Interviewer: The target is TssD, a type VI secretion system tube protein from Algoriphagus, possibly just one domain of it. Proteins of this family stack into the tube that the secretion system fires. The binder is a 68-residue helical miniprotein. The two starting sequences are these.
Target: MSQFILLTLASSRQGNIAGSVVKAGFEGLIEVFSTSHEIAIESSSSSIRSRFRTKHDVFAITKGIDKATVLLYDSLIRSERFSEMRLDCYSTGEDGSLSRFYSVELKDARIASIKQQLADPSLSPISELEVVSFTYGTITWLFADGSLEASGNATLLN
Starting binder: MREFREAFAAAARAEGYSEERIRQGLRQLDNMYDRFLILQGRTEEAFLRKYAGRNIPAFARAMYRLYR

Predicted structure:
């Protein structure tokens, strides 16, 4: 059983930013290989004044170079905010069907950086990769198609 | 694919990875293969041509870096 991460991304200027997924029902989504993201509680050194502050790191995705790559560089250069950013995690059945079990939605997302790796295949057999990091205003986590949901704001104290 | 999985496991074992880490690596290899076929619409032949032809120890190291 495999797990796939698919990204829906759109801006008001560009509309839907299409990737290279060709599976029926998912055409044009952006294939994401992995994510890296941390939200941590920052404790003060004083326990009697401890108010939990959350520190939101950038939300990083690792993806292959695909149809979306040029559009993402364009969005970075223009400091563009995305009108929609949603990652959906799917598990596969034996017949190749996809069942969504987890989602992350980022509101007011903007690309902070793109780090691309192109290398000689003999030196790095897995290359043509890029890490795209996003800042965001609001993050929402959804499990079981939203039956369980939580949200957080990147700039607020809890 | 069976031969590639066996060669991957042998290379990972030679690099000193535990059997548990090798099983984890094989699951990631299978996931990478399934994405190639299911999401990208490519073939097993194309997958093997791209990844199974050369320097399997280097491929194993790269995959462990990519997928922890």
């Amino acid at each position: 059983m495999s797990q796939f991460i698919l990204l829906t991304l759109a801006s008001s200027r560009q509309g839907n930013i299409a990737g290279s997924v060709v599976k029926a029902g998912f055409e044009g989504l952006i294939e994401v290989f992995s994510t890296s993201h941390e939200i941590a509680i920052e404790s003060s050194s004083s326990s009697i004044r401890s108010r939990f502050r959350t520190k939101h790191d950038v939300f990083a995705i690792t993806k292959g170079i695909d149809k979306a790559t040029v559009l993402l560089y364009d969005s970075l250069i223009r400091s563009e905010r995305f009108s929609e950013m949603r990652l959906d995690c799917y598990s596969t059945g034996e017949d190749g069907s996809l069942s969504r079990f987890y989602s992350v939605e980022l509101k007011d997302a903007r690309i902070a950086s793109i780090k691309q790796q192109l290398a000689d295949p003999s030196l790095s057999p897995i290359s043509e990769l890029e890490v795209v990091s996003f800042t965001y205003g609001t993050i929402t986590w959804l499990f079981a198609d939203g039956s369980l949901e939580a949200s957080g704001n990147a700039t607020l104290l809890n | 694919m069976r031969e590639f999985r066996e060669a991957f496991a042998a290379a990972a074992r030679a690099e000193g990875y535990s059997e548990e880490r090798i099983r984890q690596g094989l699951r990631q290899l299978d996931n990478m293969y399934d994405r190639f076929l299911i999401l990208q619409g490519r073939t097993e032949e194309a997958f093997l041509r791209k990844y199974a032809g050369r320097n399997i120890p280097a491929f194993a190291r790269a995959m462990y870096r990519l997928y922890r």
How does the starting design sit?

Designer: Two helices do most of the work. On helix 2, Asn31 and Asp34 hydrogen-bond to the target's Ser2, Leu39 and Ile38 lie against Phe4, and Arg35 forms a salt bridge with the target's Glu31. Leu39 also reaches Leu6, Val21, Lys23 and Glu31, and shares a backbone-to-backbone hydrogen bond with Val22. On helix 4, Ala58, Phe59, Ala62, Met63 and Leu66 cover the target's Pro125, Ile126 and Leu129. Nothing here has been measured in a laboratory: the structures and the verdicts on binding are all computed predictions.

Interviewer: If the binder carried Leu39Met+Leu66Asp, would its binding to the target get stronger?

Designer: No, it is predicted to weaken instead, so the starting design remains the reference. Leu39 sits in the greasy part of the helix 2 contact, and Leu66 rests on the target's Leu129. The variant's modelled placement is too uncertain to read new contacts from. A charged aspartate is probably a poor partner for Leu129, but the two substitutions come together, so neither can be blamed alone.

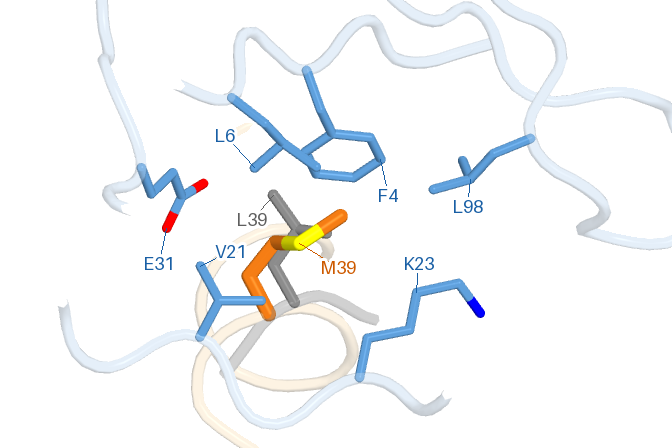
Leu39Met in close-up, with the old side chain in gray, the new one in orange and target residues Phe4, Leu6, Val21, Lys23, Glu31 and Leu98 in blue. Here and below, any dashes link polar atoms that lie close in one sampled model; the description keeps to bonds found in a majority of the models.

Interviewer: Is this binder improved by Leu39Phe?

Designer: It appears not; predicted binding worsens by a large margin, and the reference stays. Leu39 touches Phe4, Leu6, Val21, Lys23 and Glu31 in the reference, while the variant has no dependable pose to compare. The likely problem is size: phenylalanine is bulkier than leucine, and this spot is already crowded with neighbors.

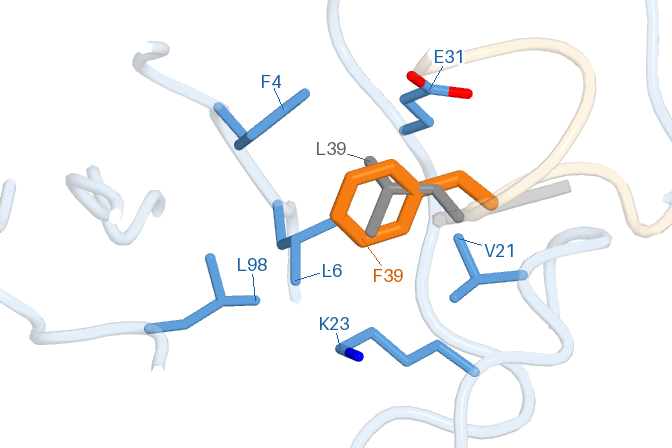
Leu39Phe in close-up, with target residues Phe4, Leu6, Val21, Lys23, Glu31 and Leu98.

Interviewer: In the computational model, does Ile38Val tighten or loosen the complex with the target?

Designer: It loosens the modelled complex, and the reference is unchanged. Ile38, on helix 2, lies against the target's Phe4 and Lys23, and Val38 still meets both. The contact partners therefore don't explain the loss. Valine is smaller, so it may simply cover less greasy surface.

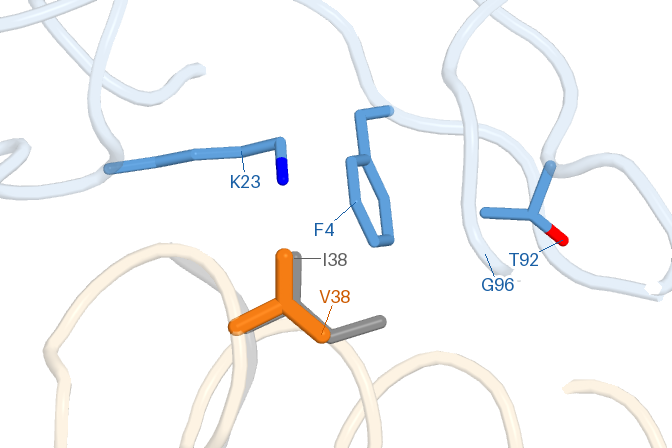
Ile38Val in close-up, with target residues Phe4, Lys23, Thr92 and Gly96.

Interviewer: If the binder carried Met32Trp+Asn55Thr, would its binding to the target get stronger?

Designer: Yes, it is predicted to get stronger, and both substitutions carry forward into a new reference. Met32, on helix 2, touches only Ile126 of the target; Trp32 covers Ile126 and Phe33. Residue 55, on helix 4, has no lasting target contact before or after. A large aromatic side chain plausibly suits this greasy patch, though the pair is never separated. Leu66 also gains Phe33, while Asn31 loses its hydrogen bond to Ser2 and Leu39 its contact with Lys23.

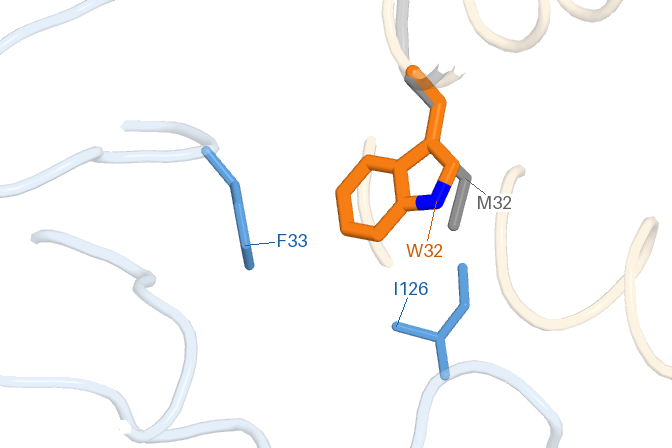
Met32Trp in close-up, with target residues Phe33 and Ile126.

Interviewer: Is this binder improved by Tyr51Asn?

Designer: It appears not; predicted binding is far worse, and the reference stays. Tyr51, on helix 3, lies against the target's Pro125, and Asn51 hardly reaches it. An aromatic ring pairs well with proline, whereas asparagine is small and polar, which probably accounts for part of the drop. Other contacts shift too: Phe59 loses Ile126 and Leu39 loses Val21.

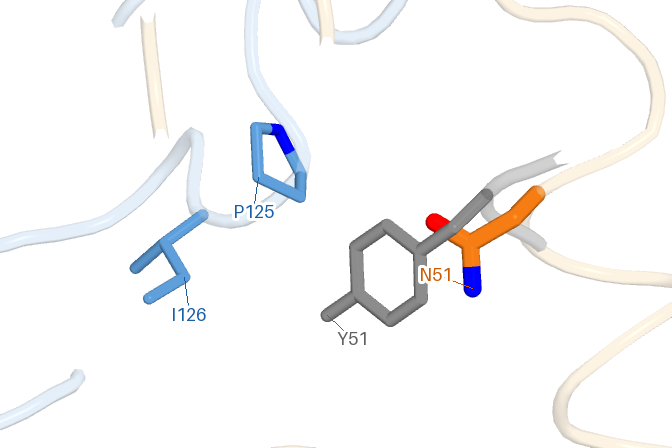
Tyr51Asn in close-up, with target residues Pro125 and Ile126.

Interviewer: In the computational model, does Arg35Ala+Ala58Asn tighten or loosen the complex with the target?

Designer: Neither; the modelled complex holds about as well as before, and the reference stays. On helix 2, Arg35 loses its salt bridge with the target's Glu31 and its contact with Phe33, leaving Ala35 against Phe4 alone. On helix 4, Asn58 gains a hydrogen bond to the backbone of Leu123 while keeping Pro125. A loss and a gain may be cancelling out, but the pair can't show that.

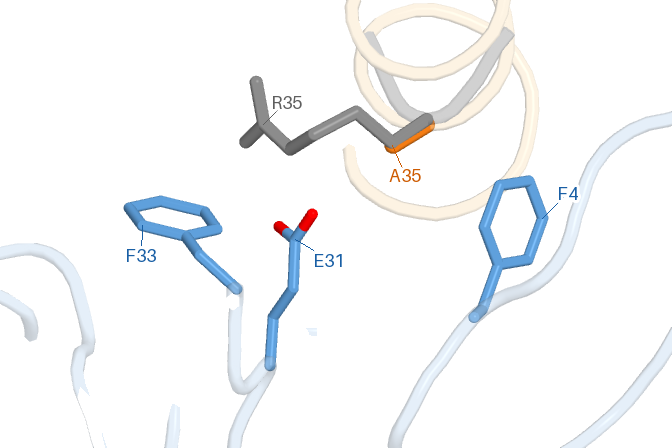
Arg35Ala in close-up, with target residues Phe4, Glu31 and Phe33.

Interviewer: If the binder carried Ile38Val+Tyr67Met, would its binding to the target get stronger?

Designer: No, it is predicted to weaken greatly, and the reference stays. Val38 keeps Lys23 but loses Phe4. Tyr67, near the binder's end, only grazes the target's Phe33, and Met67 misses it; Leu66 lets go of Phe33 as well. Ile38Val alone is already predicted to hurt the starting design, again consistent with valine covering less. How much Tyr67Met adds is unknown.

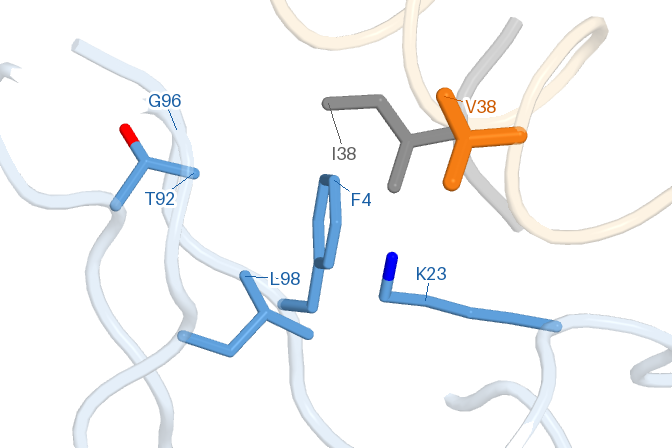
Ile38Val in close-up, with target residues Phe4, Lys23, Thr92, Gly96 and Leu98.

Interviewer: Is this binder improved by Leu39Met, now on its own?

Designer: It appears not; predicted binding is far worse, and the reference stays. Yet Met39 keeps the backbone hydrogen bond with Val22 and touches Phe4, Leu6, Lys23 and Glu31, giving up only Val21. Elsewhere, Gln40 loses its hydrogen bond to the target's Glu31 and Leu66 loses Phe33. Those contacts don't fully explain so large a drop. Methionine's longer, more flexible side chain may fit less well than leucine's.

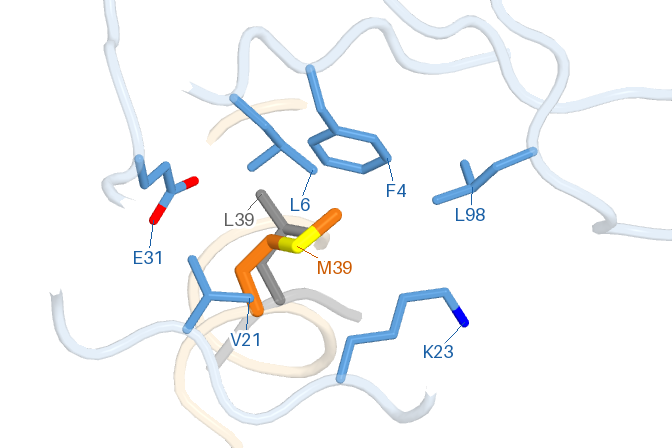
Leu39Met in close-up on the current reference, with target residues Phe4, Leu6, Val21, Lys23, Glu31 and Leu98.

Interviewer: In the computational model, does Tyr51Glu tighten or loosen the complex with the target?

Designer: It loosens the modelled complex severely, and the reference stays. As with asparagine, the firm contact between Tyr51 and the target's Pro125 shrinks to a graze. Glutamate brings a charge and no ring, so it is likely a poor substitute beside proline. Ala62 picks up Pro125, but Phe59 loses Ile126.

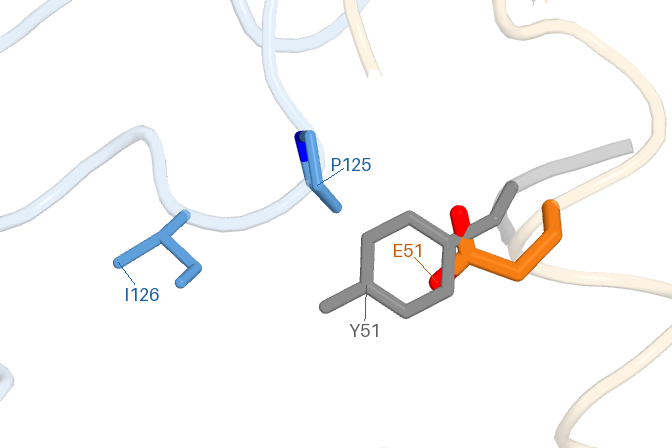
Tyr51Glu in close-up, with target residues Pro125 and Ile126.

Interviewer: If the binder carried Ala52Leu, would its binding to the target get stronger?

Designer: No, predicted binding stays about the same, and so does the reference. Residue 52 sits in the loop between helices 3 and 4 and has no lasting target contact as alanine or as leucine. A larger greasy side chain probably gains little where it has nothing to press against.

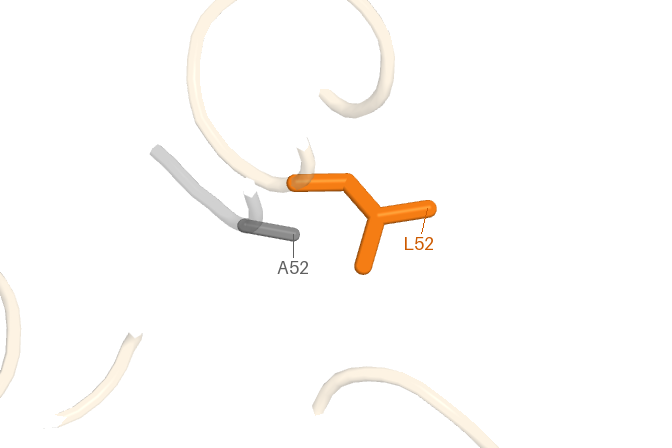
Ala52Leu in close-up; no target residue is near enough to be drawn.

Interviewer: Is this binder improved by Arg54Phe?

Designer: It appears so in the predictions, and Phe54 joins the reference. In the same loop, Arg54 hydrogen-bonds to the backbone of the target's Pro121 and rests on Pro125. Phe54 gives up that hydrogen bond and spreads over Ser122, Leu123, Ser124 and Pro125. Ala62 gains Pro125 and Leu66 gains Leu129, while Phe59 loses Ile126. The wider contact is consistent with the gain, but doesn't prove its cause.

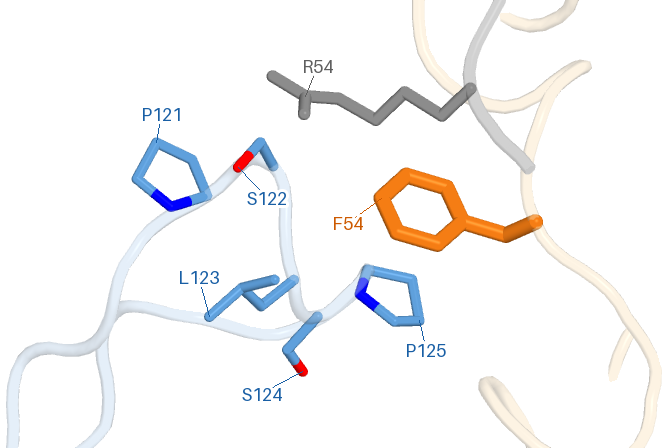
Arg54Phe in close-up, the old binder laid onto the new pose, with target residues Pro121, Ser122, Leu123, Ser124 and Pro125.

Interviewer: In the computational model, does Ile38Val+Leu39Val tighten or loosen the complex with the target?

Designer: It loosens the modelled complex by a wide margin, and the reference stays. Both residues are on helix 2, facing the target's Phe4, and the variant's pose is too doubtful to give contacts. Two smaller side chains probably leave this greasy surface less well covered. Ile38Val is unfavorable by itself on the starting design, so the share due to Leu39Val stays open.

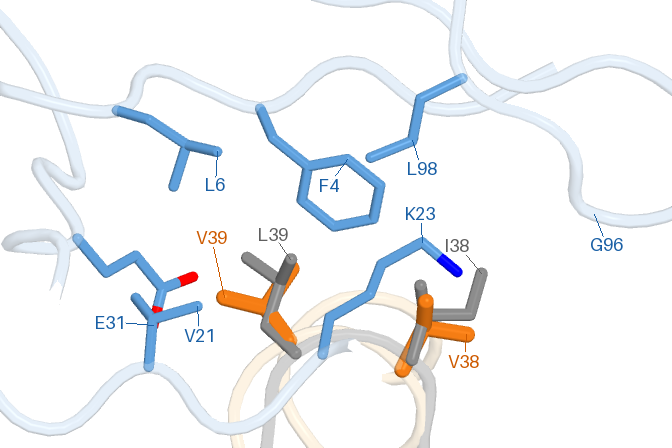
Leu39Val and Ile38Val in close-up, with target residues Phe4, Leu6, Val21, Lys23, Glu31, Gly96 and Leu98.

Interviewer: If the binder carried Leu39Asn, would its binding to the target get stronger?

Designer: No, it is predicted to weaken drastically, and the reference stays. Leu39 touches Phe4, Leu6, Val21 and Glu31 in the reference; with Asn39, no trustworthy pose emerges. Putting a polar side chain among greasy neighbors is the likely fault.

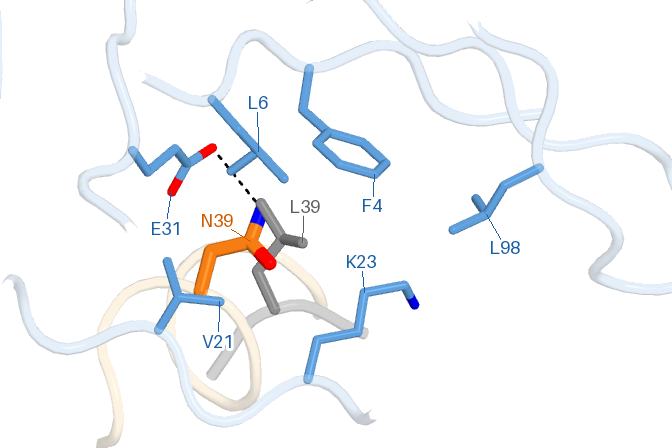
Leu39Asn in close-up, with target residues Phe4, Leu6, Val21, Lys23, Glu31 and Leu98.

Interviewer: Is this binder improved by Phe54Leu?

Designer: It appears not; predicted binding worsens, and Phe54 stays in the reference. Leu54 keeps Pro125 but loses Ser122, Leu123 and Ser124. The smaller side chain covers less of the target's loop, though whether that lost coverage drives the result is uncertain.

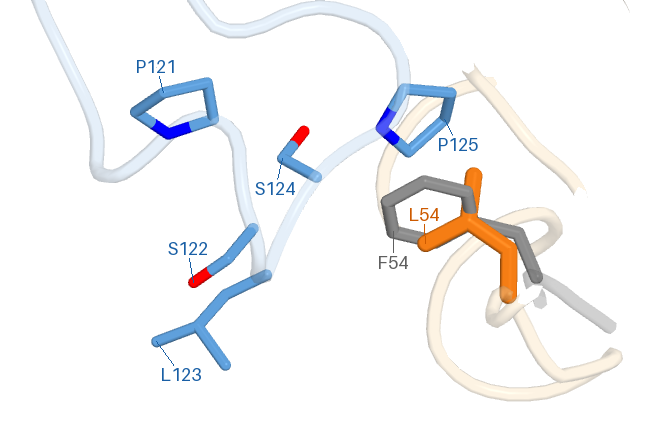
Phe54Leu in close-up, with target residues Pro121, Ser122, Leu123, Ser124 and Pro125.

Interviewer: In the computational model, does Phe54Asp tighten or loosen the complex with the target?

Designer: It tightens the modelled complex, and Asp54 replaces Phe54 in the reference. Oddly, Asp54 has no lasting target contact, so all four of phenylalanine's are gone. Phe59 regains Ile126 and Ala62 loses Pro125. These contacts don't explain the gain, and they warn against crediting Phe54's earlier success to coverage alone.

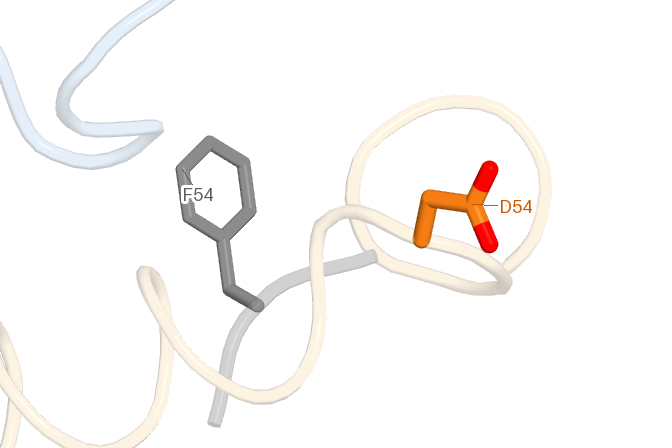
Phe54Asp in close-up, the old binder laid onto the new pose; no target residue is near enough to be drawn.

Interviewer: If the binder carried Ala58Asp, would its binding to the target get stronger?

Designer: No, it is predicted to weaken, and the reference stays. Ala58, on helix 4, only brushes the target's Leu123 and Pro125, whereas Asp58 settles against Pro125. More contact is not better here, perhaps because a charge sits poorly against proline.

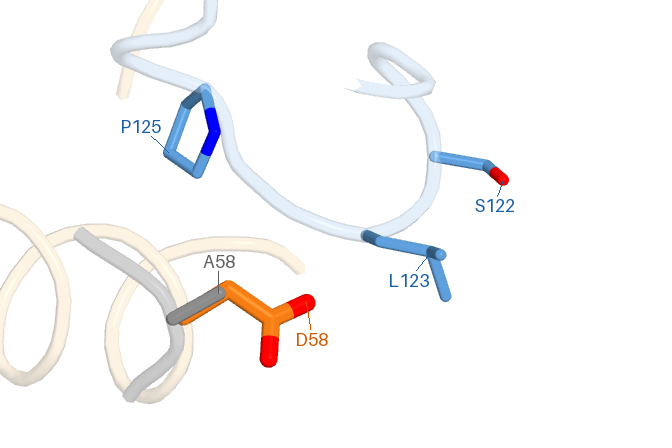
Ala58Asp in close-up, with target residues Ser122, Leu123 and Pro125.

Interviewer: Which design ends up as the overall best?

Designer: The one carrying Met32Trp, Asn55Thr and Arg54Asp relative to the start. It is predicted to bind far better than the starting design, with a confidently modelled interface.
Final binder: MREFREAFAAAARAEGYSEERIRQGLRQLDNWYDRFLILQGRTEEAFLRKYAGDTIPAFARAMYRLYR

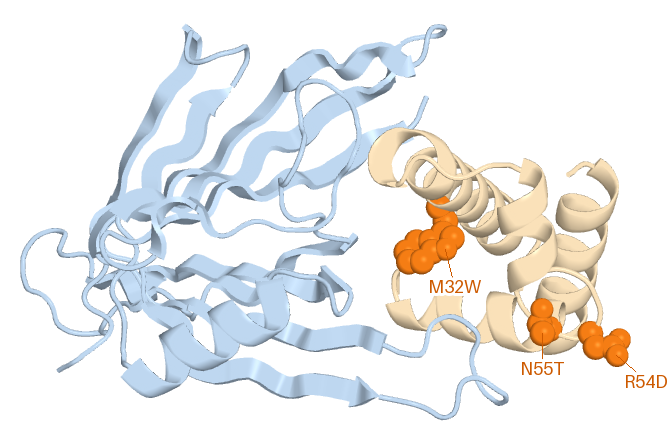
The whole final complex, target in pale blue and binder in pale orange, with the side chains that differ from the start as orange spheres.

Interviewer: So what does this target want from a binder?

Designer: The predictions favor a greasy helix 2 against the target's Phe4, Leu6 and Val21. Position 39 should stay leucine: methionine, phenylalanine and asparagine each look much worse alone, and valine fails alongside Ile38Val. Position 38 favors isoleucine over the smaller valine.

At position 32, a broad aromatic across Phe33 and Ile126 looks favorable, with the caveat that Trp32 arrives together with Thr55. Position 51 calls for tyrosine against Pro125; asparagine and glutamate both cost a great deal.

Around the 121–125 loop, the advice is looser. At position 54, aspartate is favored over phenylalanine, and phenylalanine over both arginine and leucine, for reasons the contacts don't settle. Position 58 is better left as alanine than made aspartate; asparagine is seen only with Arg35Ala, where the net effect is neutral. That pairing also leaves the worth of Arg35's salt bridge unresolved. Above all, avoid polar or poorly fitting side chains at position 39, and don't assume that more contacts mean stronger predicted binding.